# Shaping a minibinder for ribosomal protein S12

The binder covers a surface of helices, short strands and loops, where nonpolar patches lie among charged side chains. That surface belongs to 40S ribosomal protein S12 from Lygus hesperus, possibly a single domain of it.

Target sequence: MQNEQEDKQFTIDELRVVVRNSQLCNGLARGLHECVKTIDRSQGHLCILNAGLSEDNYKRVIKALCAKRNVPIVYVNSNMVLGEMVGLARLKPDGTPAKIVKCSCAVIREWGIESEARQAVSKGISASTEIFL

Starting binder, 92 residues: QSEEEEETEPLREQIRKLLKKIKDSPFARALLDVYAEEYKEYKINEIELLKAAVQLLKIALEEEEEQEEFEEEEEEEEEDEDEDEYEEEEEQ

Here is the predicted structure of the unmutated complex.
Amino acid sequence: MQNEQEDKQFTIDELRVVVRNSQLCNGLARGLHECVKTIDRSQGHLCILNAGLSEDNYKRVIKALCAKRNVPIVYVNSNMVLGEMVGLARLKPDGTPAKIVKCSCAVIREWGIESEARQAVSKGISASTEIFL
Amino acid sequence: QSEEEEETEPLREQIRKLLKKIKDSPFARALLDVYAEEYKEYKINEIELLKAAVQLLKIALEEEEEQEEFEEEEEEEEEDEDEDEYEEEEEQ
């Protein structure tokens, strides 16, 4: 089976690059507390939300806020994945995680350094306001 | 006072306690504004919406506490490593 790449949005690896570049320029909000404030102030360009199957009620509030402020949402599989993505992970010498702090939400305030990954992400969020990875 | 108030007041009190622990007025305003708009626009049951707010606040508080602990542990380890780095890369 061979599908064309342009029918797909962007990959989680491309998202990791964008998130890292945002973090390096101090443009990344991490955790529900900072994310709610960032989105409400209309400072968010992209919201990254945990797609976990439980506790969906709080996500309704985040979705509503993003819709009101026109912030697109990308869902990742778990708050552990997001925690690692946003740098809340400590690694053992062998490269495996010693500790990961969960993160339910992150918001990009500033994109930072331009990249091909940024172009892919920007194209995807222009085409859809909610993206599931 | 109504029966609805008797059922919602415990949830409102829980929200007040959690917001006091977070102690951030801009955050509280943002959350409460979204809550009020969702209640008005979609006519969602108020109890369900209050439960959603409680859930959000609990998760936010737990994440923040764990993140603070993680960062403090990282700082302690970084201080030991930074001794060599400060001598080499002291930039003003």

Every structure is modelled, and every outcome is a prediction drawn from the modelled interface, with nothing measured. Each variant is built on and compared with the working design, the best so far. Residues belong to the binder unless marked as the target's.

## Around target H33 and K37

Q: What do F27->Q, E37->Q, A52->N and A60->I do?

A: The variant ranks far lower and has no reliable pose. F27 had rested on target H33, V36 and K37, and E37 had paired with target K68. Losing the ring or the charge could matter.

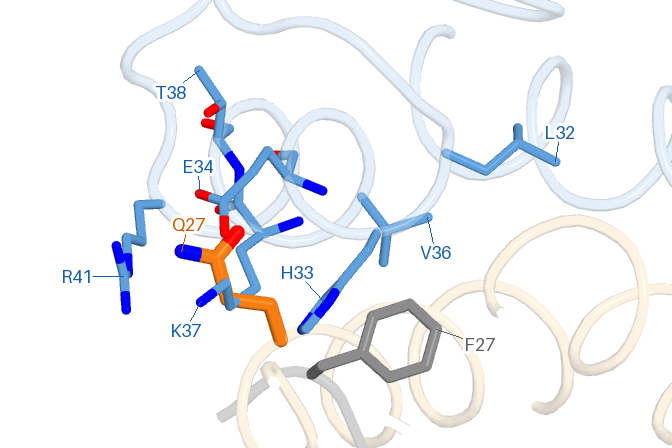
F27->Q, overlaid on the earlier pose near target H33, V36 and K37, with the old side chain gray, the new orange and target residues blue. The close-ups each come from a single predicted structure, whose polar contacts are dashed; the discussion ignores those that don't recur across predictions.

Q: How do D24->N and A52->F fare?

A: They score far below the working design. Loop residue D24 hydrogen-bonds to target H33 and forms a salt bridge with target K37; neutral N24 only touches the histidine. F52 meets target N57, as alanine did.

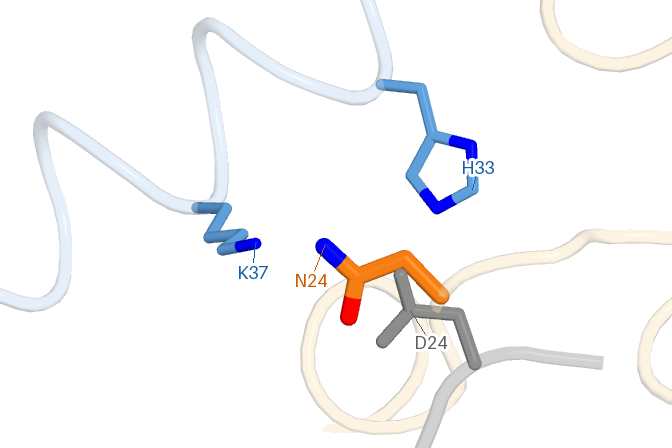
D24->N beside target H33 and K37.

Q: What about D24->E with L31->S?

A: The predicted effect is strongly negative. E24 keeps the charge but has no lasting target contact, suggesting that length matters too. L31 had only grazed target V36 and V61, and serine grazes just V61.

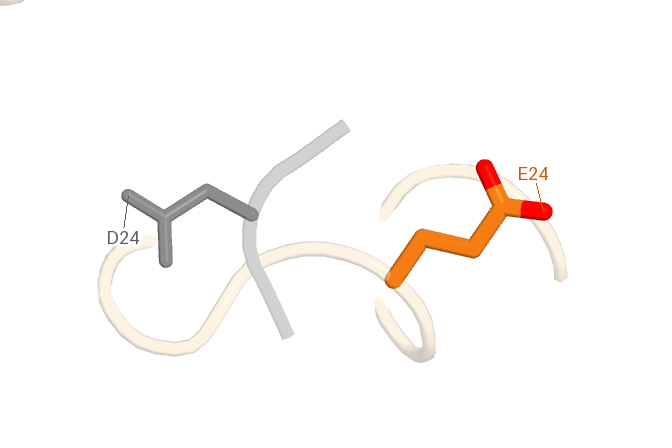
D24->E, with the old binder overlaid on the new pose and no target residue near enough to draw.

Q: And D24->E with F70->Y?

A: This pair ranks much worse, without a dependable pose. F70 had lain against target L88, A89, R90, K99 and V101. A hydroxyl may suit that site poorly, but D24->E could also be responsible.

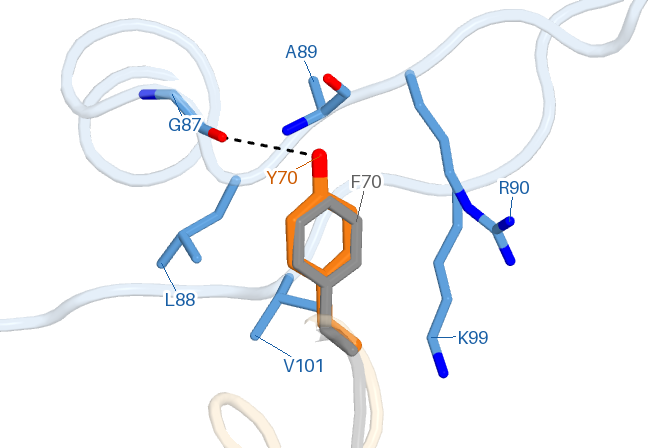
F70->Y among target L88, A89, R90, K99 and V101.

## Along the second and third helices

Q: What follows from I22->M, V34->T, Y39->K and I59->M?

A: Together they are predicted to diminish binding sharply. M22 and M59 keep their predecessors' partners, and position 39 stays unengaged. T34 touches target V61 in place of L65, and Q55 loses target Y58, so the central packing may have loosened.

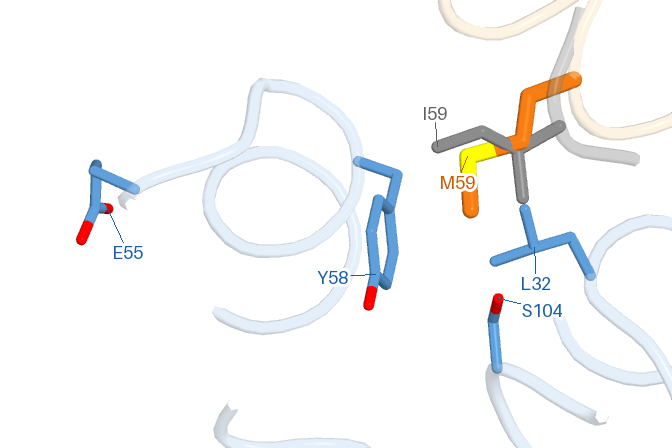
I59->M near target L32 and Y58.

Q: How do F27->H and E73->A compare?

A: The variant ranks far lower, and its placement is uncertain. Histidine is a more polar ring than F27, while alanine cannot replace the salt bridges from E73 to target R90 and K99.

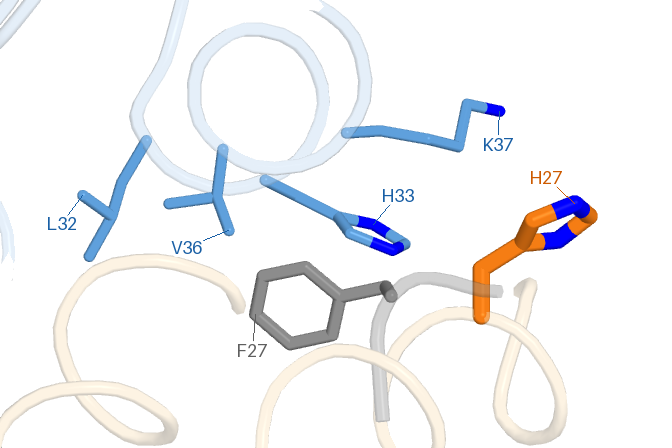
F27->H beside target H33, V36 and K37.

Q: What happens with E37->R, E63->T, E64->D and F70->A?

A: The variant scores far below the working design, with no trustworthy pose. E63 and E64 had hydrogen-bonded to target S104 and H33, respectively. Removing the F70 ring probably hurts, as might a positive charge facing target K68.

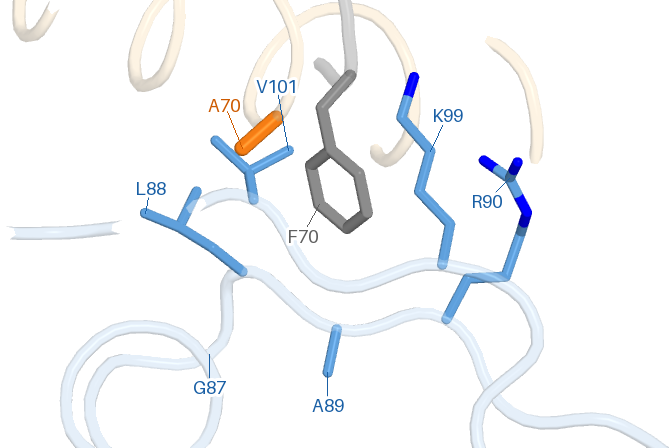
F70->A, overlaid on the earlier pose near target L88, R90 and V101.

Q: Where do E37->Q, E48->M, I59->N and E71->D lead?

A: They rank much worse. Polar N59 gives up isoleucine's packing against target L32 and Y58, a plausible cost. Q37 loses target K68 and M48 finds no steady partner, though D71 keeps the salt bridge to target R30.

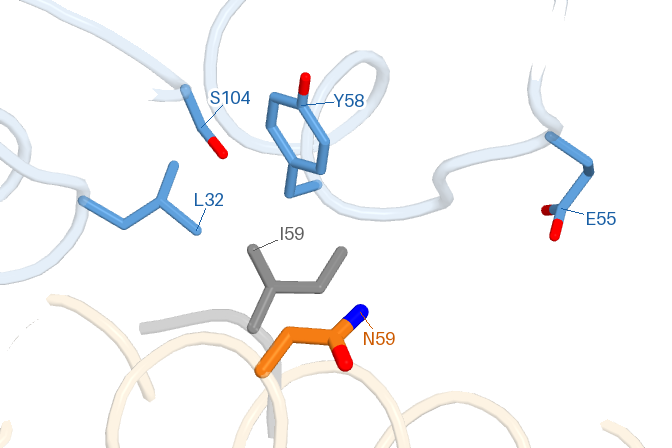
I59->N near target L32 and Y58.

Q: What is the effect of I22->V, Q55->L, L56->F and A60->I?

A: The predicted effect is negative. F56 reaches target L32 but drops target I62, and I60 settles against target L32 and H33. However, L55 loses the hydrogen bond to target Y58's backbone, and V22 only brushes target H33. Extra nonpolar bulk apparently does not compensate.

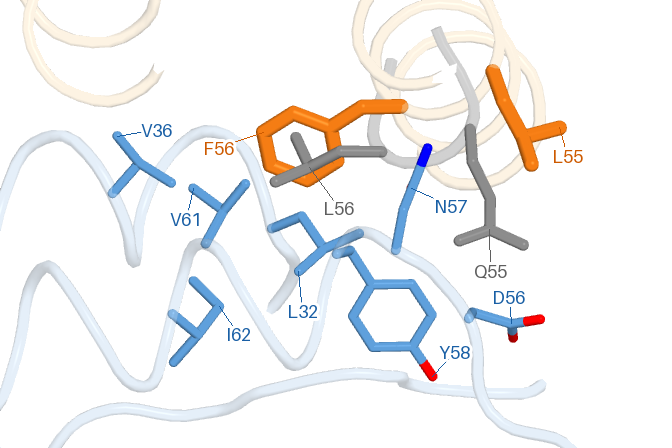
L56->F and Q55->L near target L32, N57, Y58 and V61.

Q: How do E37->N and E66->K rank?

A: They rank about level with the working design, which stays as it is. N37 loses the salt bridge to target K68, while position 66 only skims target V101 before and after. That bridge therefore looks dispensable.

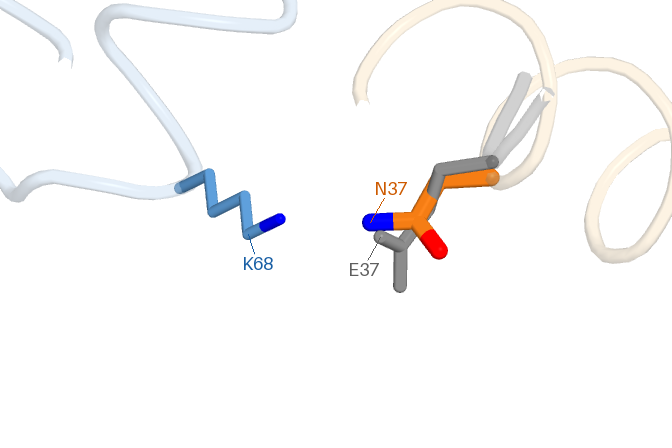
E37->N beside target K68.

## Around target L32, Y58 and V61

Q: What comes of Q55->Y, L56->M, I59->Y and Q67->V?

A: The variant ranks far lower. Y55 loses the hydrogen bond to target Y58, and Y59 trades target L32 for S104. M56 reaches target L32 and N57, and V67 retains target L88. Helix 2 sheds contacts with target K37, D40 and L65, perhaps displaced by the new rings.

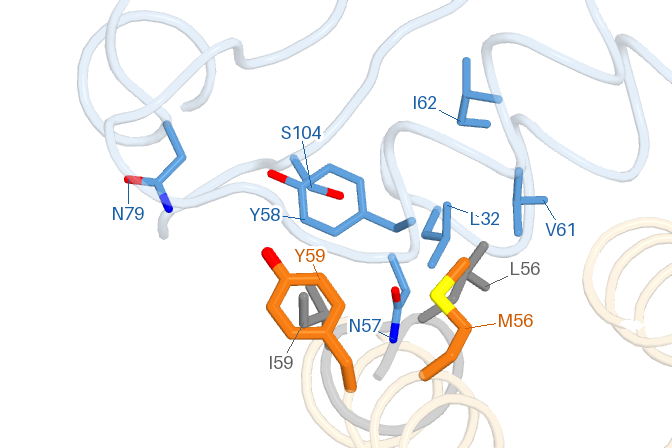
L56->M and I59->Y near target L32, Y58, V61 and S104.

Q: How does the binder respond to A30->N and V34->W?

A: These swaps are predicted to diminish binding greatly. Alanine touched target D40, and N30 adds target V36 and L65. W34 moves from target L65 to V61. Both side chains grow, so crowding is a possible cause.

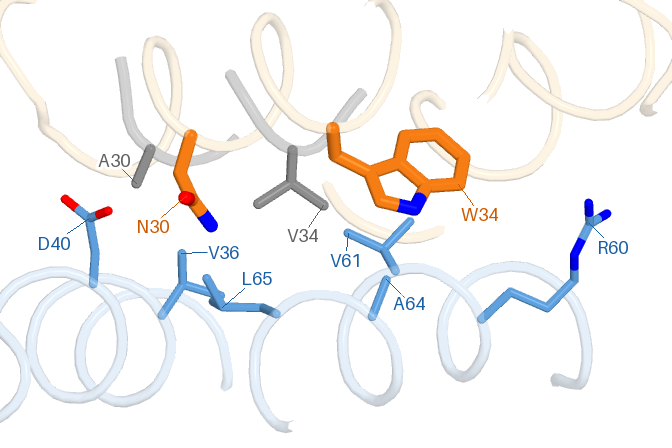
V34->W and A30->N near target V36, D40, V61 and L65.

Q: What do I44->M, Q55->T, I59->M and E63->H do?

A: They score far below the working design and yield no reliable pose. Q55 and I59 had both met target Y58, E63 had bonded to target S104, and I44 had only brushed target R60. No single swap can be blamed.

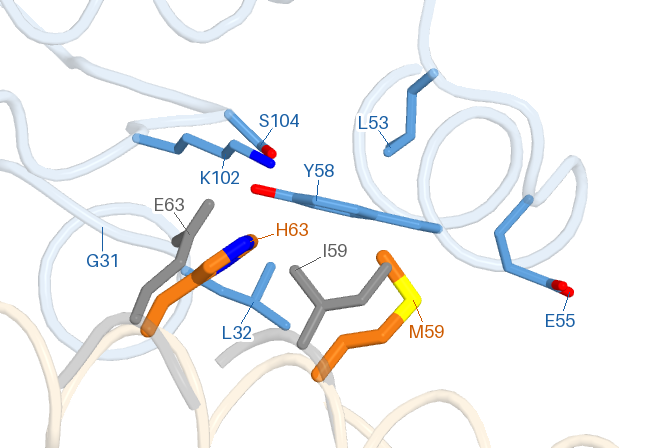
E63->H and I59->M near target L32, Y58, K102 and S104.

## Across the face to target R41 and R90

Q: What about P26->E, E63->H, Q67->I and E89->D?

A: This variant ranks higher and becomes the working design, carrying all four swaps forward. Where proline hardly touched, E26 forms a salt bridge with target R41. H63 leaves target S104 to hydrogen-bond with target K102's backbone and lean on target C103. I67 gives target L88 a nonpolar partner, and D89 stays unengaged. Nearby, Q55 loses target Y58 while Y35 gains target N57. The credit cannot be divided among the swaps.

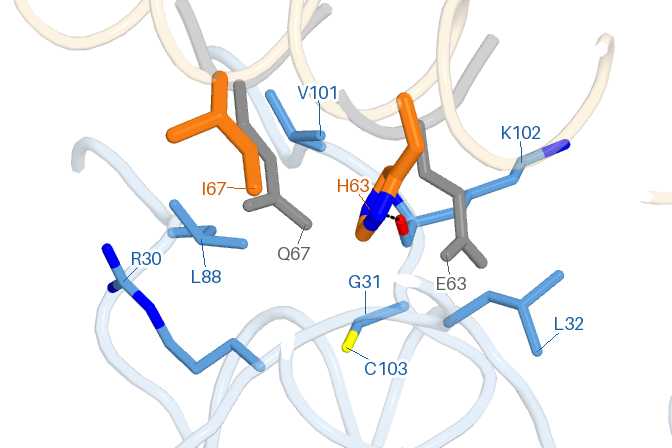
E63->H and Q67->I near target L88, K102 and C103.

Q: How do D24->R, F27->N, L56->V and A60->L fare?

A: They rank much worse, and the pose shifts. R24 loses target H33 and K37, possibly repelled by the lysine. The smaller N27 keeps only target H33, and V56 only target L32. L60 loses target L32, and the E26 salt bridge disappears.

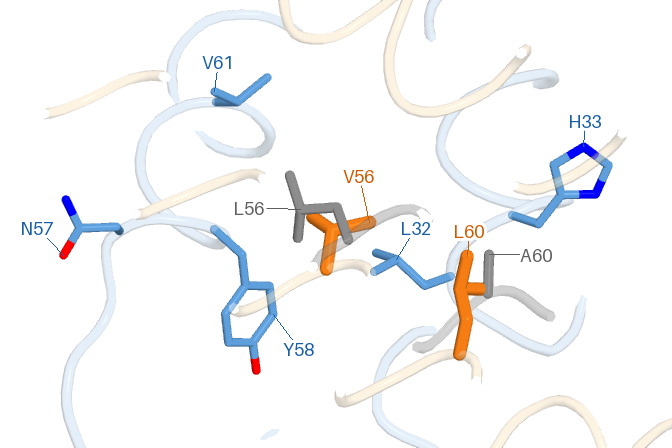
L56->V and A60->L near target L32, H33, Y58 and V61.

Q: What follows from F27->L, E38->A, A52->L and Q55->L?

A: The predicted effect is strongly negative, and the pose is unresolved. The swaps remove the F27 ring, the E38 salt bridge to target R60 and the Q55 hydrogen bond to target N57. They also enlarge A52 beside that asparagine.

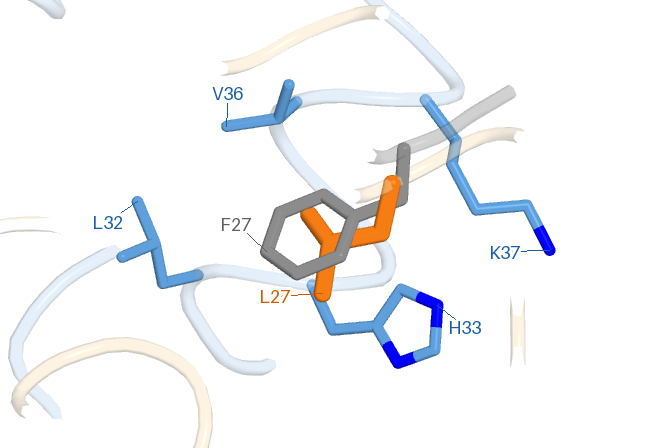
F27->L beside target H33, V36 and K37.

Q: What do Y35->I and E74->L bring?

A: The pair is predicted to boost binding, and both swaps are kept. I35 gives up tyrosine's hydrogen bonds to target N57 and only grazes target V61. L74 rests on target R90, which glutamate scarcely reached, while L31 moves from target V61 to V36. Leucine may suit the arginine's hydrocarbon stem, but the contacts leave the gain partly unexplained.

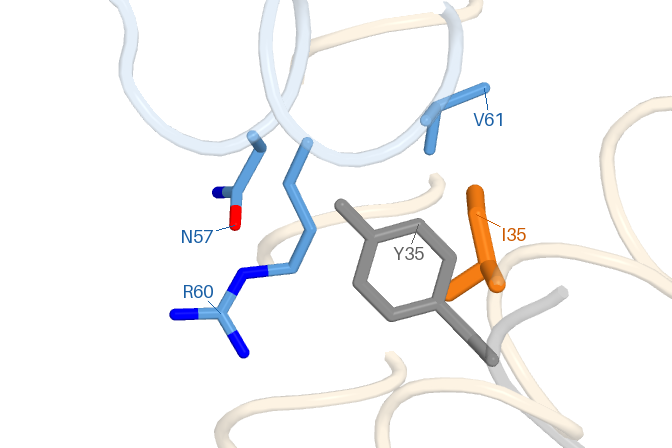
Y35->I near target N57, R60 and V61.

## The whole interface

The best design combines P26->E, Y35->I, E63->H, Q67->I, E74->L and E89->D. It ranks far above the start, with a confidently predicted interface.

Final sequence: QSEEEEETEPLREQIRKLLKKIKDSEFARALLDVIAEEYKEYKINEIELLKAAVQLLKIALEHEEEIEEFEEELEEEEEDEDEDEYEEDEEQ

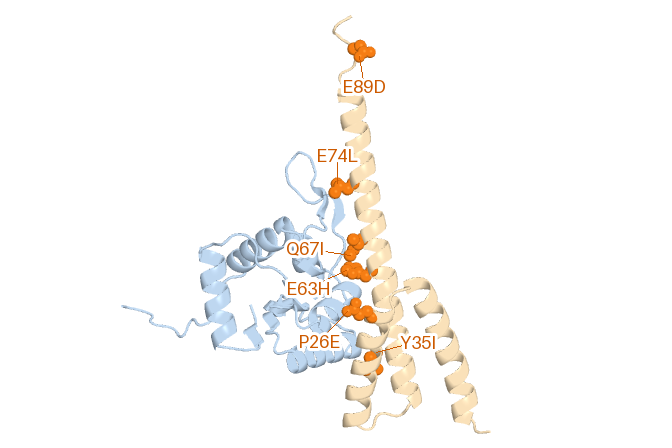
The final complex, with the target pale blue, the binder pale orange and changed side chains as orange spheres.

Since swaps always come in groups, preferences at single positions are inferences. The predictions favor a short acid at 24 for target H33 and K37, with phenylalanine beside it at 27. Another phenylalanine, at 70, covers the patch around target L88 and V101. In the middle, L56 and I59 lie against target Y58, with compact A30, V34 and A60 nearby and polar Q55 bonding to target N57.

At the edges, the predictions favor acids at 26, 71 and 73, facing target R41, R30, and R90 with K99, respectively. The improved variants also bring histidine at 63 and aliphatic side chains at 35, 67 and 74. Position 37 appears able to spare its charge.

The predictions argue against replacing D24, F27 or F70, even with close relatives, and against enlarging the central side chains or making I59 polar.